# Mutants of a minibinder against Post-GPI attachment to proteins factor 3

The target was Post-GPI attachment to proteins factor 3 from Oomycota.

Target sequence: MKRTTTTTRATPHAGGSTADNEMHPILPPQYSARLFRSSFTTSLSVAMASYHRLWLCAALALMVLATSLNYWRHPVRGWRRNVDMAAVFMGMSHHIYYSSYVTDRTYQAFYLLLVAKTMYCYSRARKAHCKNTSSAWHCTMHIIGNIANMLLYTGLGGAV

Starting binder sequence: MPPFHGPWGKAIKALLALPLKYSKEGFMANKKLDEFLKNNPNPDSPEDKEKLKELEEDVEFTF

All structures and binding outcomes described here were predicted by computation, and none was measured in an assay.

## The binder's terminal loops and adjoining helices

Each mutant was compared with its template, the best design up to that point, which was initially the starting binder. Phe61Tyr added a hydroxyl in the C-terminal loop. The starting binder could not be placed reliably on the target, so the contacts of all its residues, including Phe61, were unknown. Predicted affinity stayed about level, and the mutation was not kept. Tyr61 lay against target Arg126 and Ser134, where its hydroxyl apparently added little.

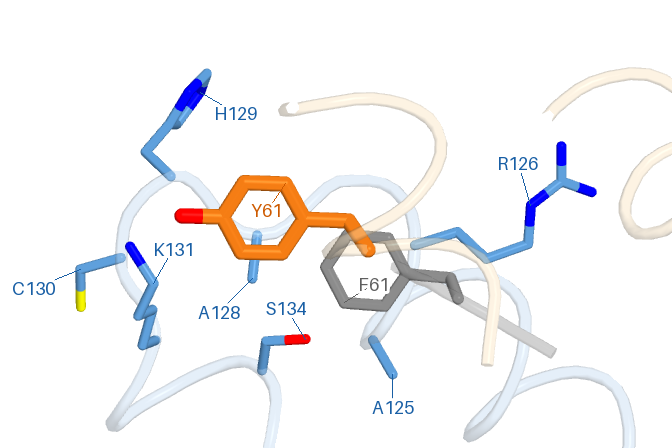
Phe61Tyr, with the old side chain in gray, the new one in orange and target residues, including Arg126 and Ser134, in blue. In every panel, a dashed line is a polar contact in that particular model; the discussion ignores those that don't recur across predictions.

Trp8Gly removed an indole from the N-terminal loop, while Tyr22Phe removed a hydroxyl from helix 1. Together they left predicted binding essentially unchanged, and neither was retained. Gly8 only grazed target Gln108 and Leu112, and Phe22 rested on target Met119 and Tyr122. Opposing effects of the two mutations could not be excluded.

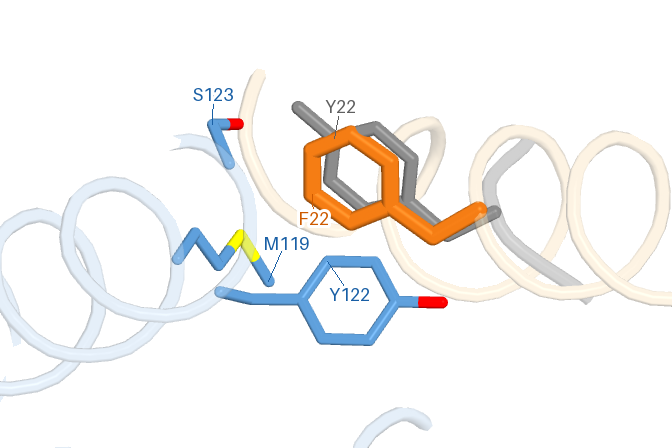
Tyr22Phe beside target Met119, Tyr122 and Ser123.

Tyr22Asn exchanged the same helix 1 ring for a short amide. This was predicted to impair binding and was discarded. The mutant had no dependable placement to explain the result, but tolerance of phenylalanine in the preceding pair suggested that the ring mattered more than its hydroxyl. Asparagine is also generally a poor helix former.

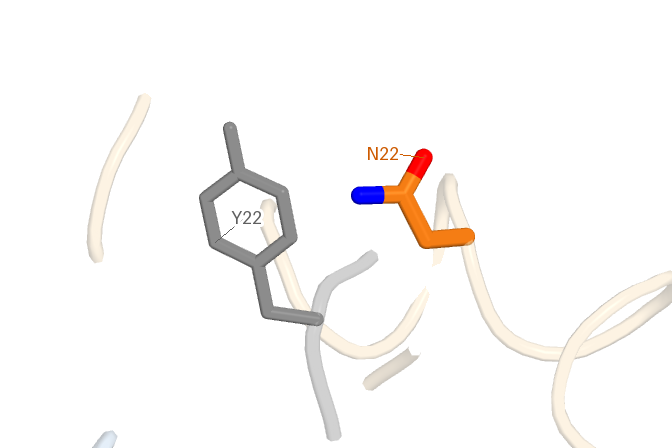
Tyr22Asn, with the template overlaid on the mutant's pose and no target residue near enough to draw.

Glu60Lys reversed a charge in helix 2. The prediction was neutral, so the template stood. The binder's position remained uncertain, leaving no contacts from which to judge the role of this charge.

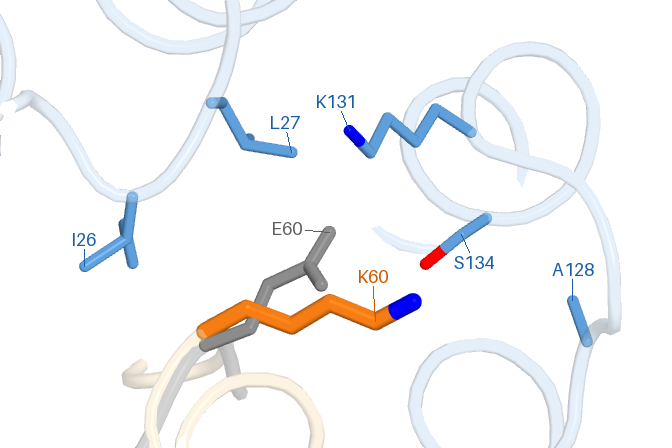
Glu60Lys with target Ile26, Leu27 and Lys131.

Phe61Glu and Phe63Met replaced both aromatic rings of the C-terminal loop, one with an acid and the other with a flexible thioether. Predicted affinity fell, and the pair was dropped. No reliable complex emerged. Loss of aromatic surface or the added charge may have been responsible, but the two mutations could not be separated.

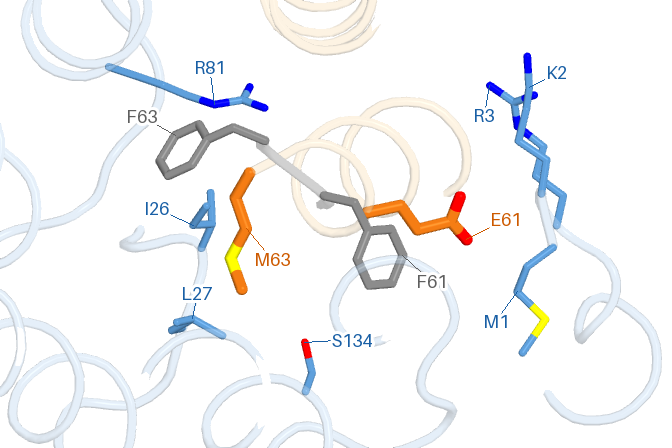
Phe61Glu and Phe63Met near target Ile26, Leu27, Arg81 and Ser134, with the template overlaid on the mutant's pose.

Ala11Leu enlarged a nonpolar side chain early in helix 1. It was expected neither to help nor to hurt, and alanine was retained. Leu11 reached target Leu112, but this hydrophobic contact seemed insufficient to make a difference.

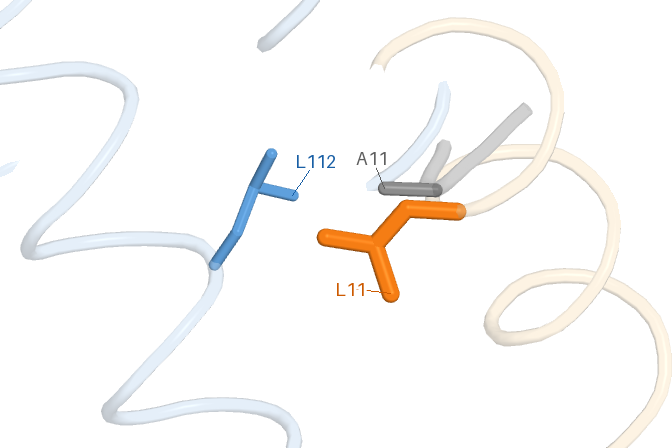
Ala11Leu next to target Leu112.

Trp8Phe substituted a smaller ring for the N-terminal loop's tryptophan, whose contacts were undefined. Predicted affinity rose, and this mutant became the template. Phe8 settled against Arg105, Gln108 and Ala109 on a target helix. A phenyl ring can cover an alanine methyl and the aliphatic stems of arginine and glutamine. It plausibly fitted here better than the bulkier indole, whereas the glycine tried earlier offered no side chain to pack.

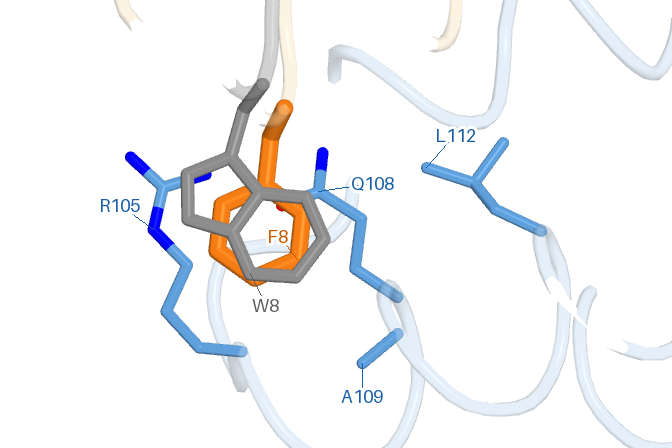
Trp8Phe among target Arg105, Gln108, Ala109 and Leu112.

Phe63Val shortened the binder's terminal residue, which in the new template touched target Tyr71, Asp84 and Met85 and formed a backbone hydrogen bond to target His138. Predicted binding was about as strong as before, and the mutation was not adopted. Val63 contacted target Tyr71, Trp72, Arg81 and Met85 and preserved the backbone bond, while binder Asn30 gained a hydrogen bond to target Arg77. The smaller hydrophobic group apparently served about as well as the ring.

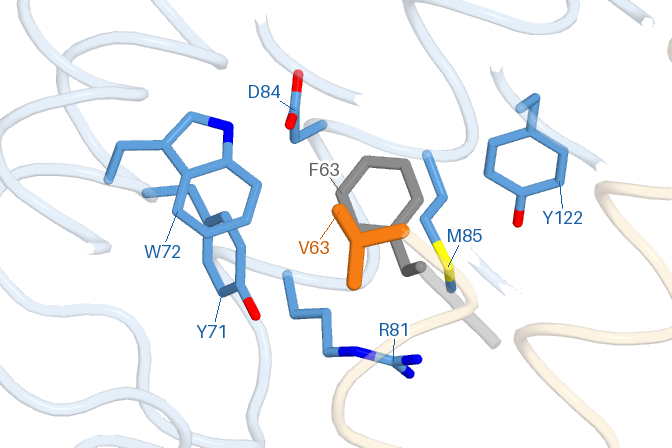
Phe63Val with target Tyr71, Trp72, Arg81 and Met85.

Glu56Tyr placed an aromatic ring at a helix 2 position that had no persistent target contact. There was no clear predicted gain or loss, and the template was kept. Tyr56 merely brushed target His24. Elsewhere, binder Asn30 again bonded to target Arg77, and binder Pro19 lost contact with target Met119. Position 56 was probably too peripheral to contribute much.

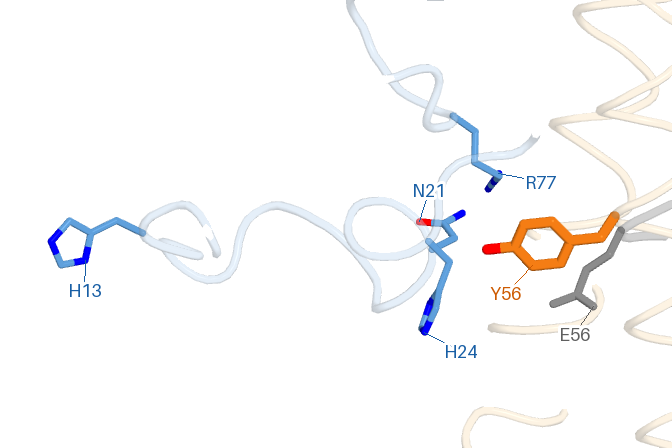
Glu56Tyr near target His13, Asn21, His24 and Arg77.

## The middle of binder helix 1

Leu15Tyr altered a leucine that sat among target Ile96, Leu112, Val115 and Ala116. The result was a large predicted loss, so leucine stayed. The mutant could no longer be positioned with confidence. This nonpolar site was likely unable to accommodate a longer, rigid side chain or to satisfy a buried hydroxyl.

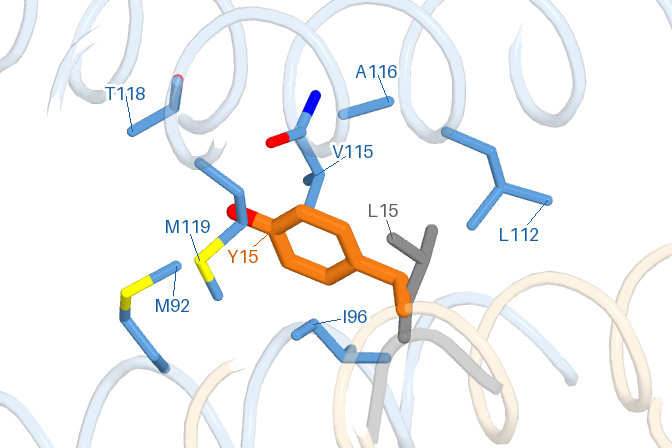
Leu15Tyr overlaid on the template's pose, with target Ile96, Leu112, Val115 and Ala116.

Ser23Phe replaced a small polar residue that touched target Phe89. The mutation was predicted to improve binding and joined Trp8Phe in the template. Phe23 spread across target Met85, Ala86 and Phe89, a hydrophobic helical surface that presumably suited a ring better than a hydroxyl. Binder Pro3, Pro7 and Phe8 also gained contacts with target Tyr97, Arg105 and Leu112, respectively, although binder Phe27 lost those with target Asn82 and Met85. Part of the benefit may therefore have come from a reseating of the binder.

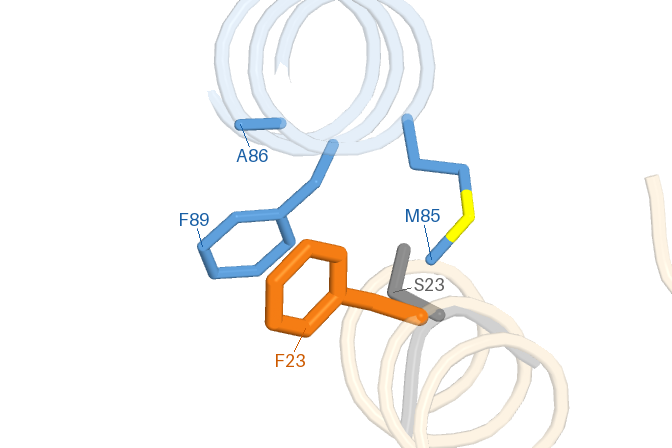
Ser23Phe against target Met85, Ala86 and Phe89.

Leu18Gly removed a side chain that leaned on target Met119. Predicted affinity hardly moved, and the template was unchanged. Gly18 scarcely reached that methionine, but binder Leu15 now did, and binder Glu25 formed a hydrogen bond to target Tyr122. Binder Pro7 parted from target Arg105. The new neighboring contacts may have compensated for the missing leucine.

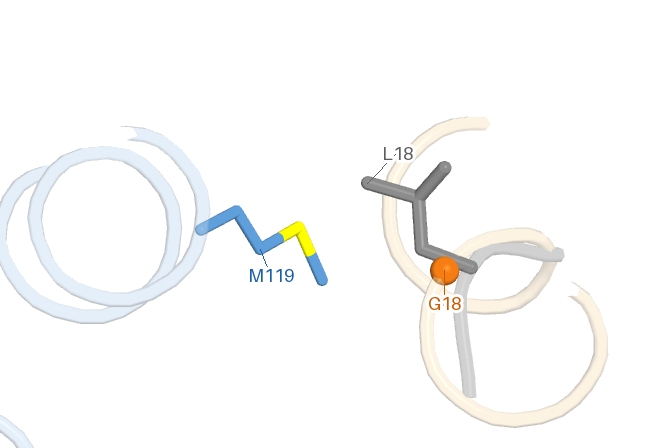
Leu18Gly beside target Met119.

## The binder's C-terminal loop

Phe61Ser removed a ring that lay on target Arg126 and Ser134. The effect on predicted binding was negligible, and phenylalanine was retained. Ser61 made only glancing contact with target Tyr122 and Arg126, and binder Pro7 again left target Arg105. As with the earlier tyrosine, the result suggested that little depended on having exactly a phenyl ring here.

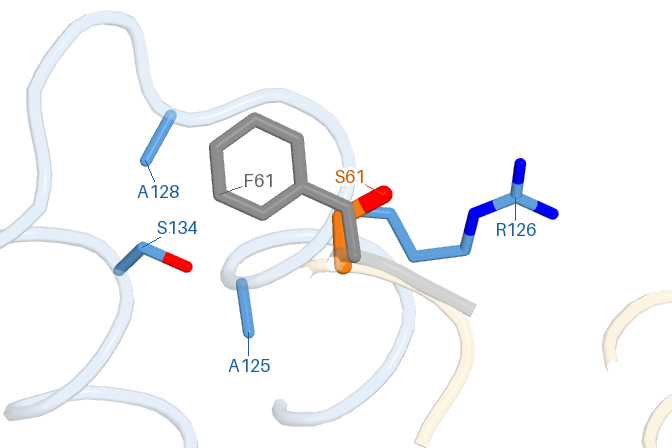
Phe61Ser with target Ala125, Arg126, Ala128 and Ser134.

Phe61Tyr was then combined with Thr62Ala. Like Phe61, binder Thr62 touched target Arg126; it also hydrogen bonded to target Arg81 and, through its backbone, to target Tyr122. Predicted binding was weaker, and the pair was rejected. Tyr61 kept the phenylalanine's partners, but Ala62 made only a backbone hydrogen bond to target Arg81. At the other end of the binder, Pro3, Pro7 and Phe8 lost packing, while Pro2 met target Tyr97. Removal of the threonine seemed the likelier cause, although Phe61Tyr had been neutral alone only on a different template.

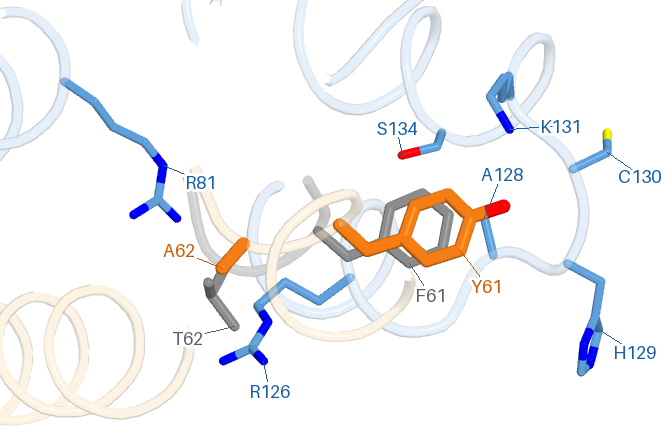
Phe61Tyr and Thr62Ala near target Arg81, Arg126 and Ser134.

## The surface around target Ile96

Leu15Trp and Pro19Phe introduced two aromatic groups one helical turn apart. Binder Leu15 had contacted target Ile96, Leu112, Val115 and Ala116, and binder Pro19 had contacted target Phe89, Met92 and Ile96. Predicted affinity fell sharply, and neither mutation was kept. The mutant yielded no trustworthy pose. Crowding at position 15 would agree with the Leu15Tyr result, but replacing the proline could also have added clashes or changed the helix's shape.

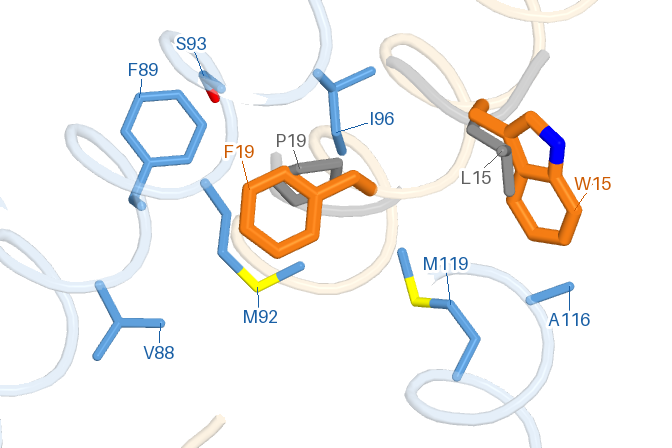
Leu15Trp and Pro19Phe with target Phe89, Met92, Ile96 and Ala116.

## The region around target Arg77 and Arg81

Val59Met lengthened a helix 2 residue that touched target Ile26 and Arg77 and made a backbone hydrogen bond to target Arg81. It brought a predicted gain and was carried into the template. Met59 preserved these interactions and also lay along Arg81, probably because its flexible chain reached farther than valine's. Binder Leu15 gained contact with target Met119, and binder Phe61 exchanged target Ser134 for Ala125. Binder Thr62 traded its hydrogen bond to target Arg81 for packing, and binder Asn30 lost its bond to target Arg77. Better packing appeared to outweigh the lost polar contacts.

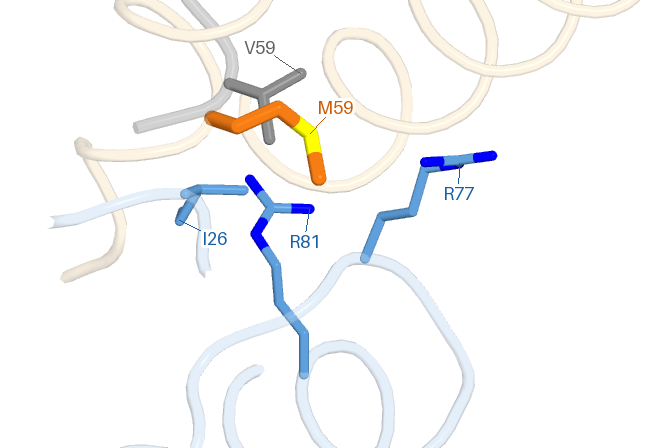
Val59Met among target Ile26, Arg77 and Arg81.

Ala29Ser and Asn30Gln changed adjacent residues of helix 1. Ala29 had only skimmed target Arg81, and Asn30 had sat loosely by target Arg77, Gly78, Arg81 and Asn82. Predicted binding was stronger, and both mutations were adopted. Ser29 and Gln30 each hydrogen bonded to target Arg81. Gln30 also pressed against target Arg77 and Gly78 and bonded to the Gly78 backbone, while binder Asp58 gained a salt bridge with target Arg126. The added hydroxyl and longer amide plausibly brought polar groups within bonding distance, though neither mutation was tested alone.

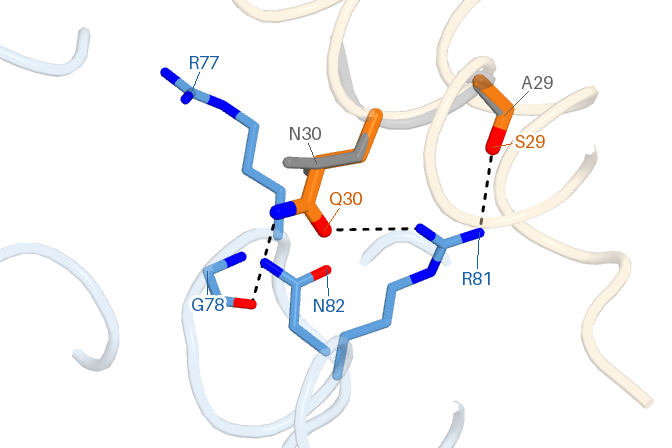
Ala29Ser and Asn30Gln with target Arg77, Gly78, Arg81 and Asn82.

## The whole interface

The best design carried Trp8Phe, Ser23Phe, Ala29Ser, Asn30Gln and Val59Met. Its predicted binding was far stronger than that of the starting binder, and its interface was modelled with confidence.

Final binder sequence: MPPFHGPFGKAIKALLALPLKYFKEGFMSQKKLDEFLKNNPNPDSPEDKEKLKELEEDMEFTF

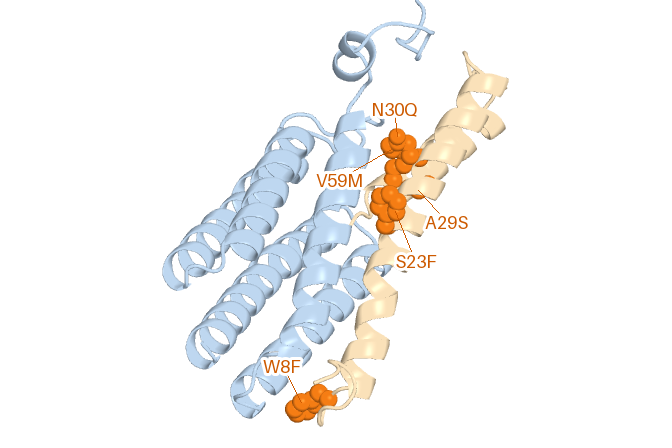
The final complex, with the target in pale blue, the binder in pale orange and side chains that differ from the start as orange spheres.

The predictions favored a binder that covered the target's hydrophobic helices with side chains of matching size. This meant phenylalanine at binder position 8, against target Arg105 through Leu112, and at position 23, against target Met85, Ala86 and Phe89. Between them, binder Ile12, Leu15, Leu16 and Pro19 surrounded target Ile96, and an aromatic residue at position 22 faced target Met119 and Tyr122.

Around target Arg77 and Arg81, the predictions favored the hydrogen-bonding pair Ser29 and Gln30, a flexible methionine at 59 and probably threonine at 62. Binder Glu25, Asp34, Glu57, Asp58 and Glu60 formed salt bridges with target Arg77, Arg126 or Lys131, although their individual value was not established. Binder positions 18, 56, 61 and 63 tolerated the single mutations tried.

The predictions argued most strongly against bulky aromatics at binder position 15, whether alone or with phenylalanine at 19. They also disfavored asparagine at 22 and the C-terminal pairings of Phe61Glu with Phe63Met and Phe61Tyr with Thr62Ala.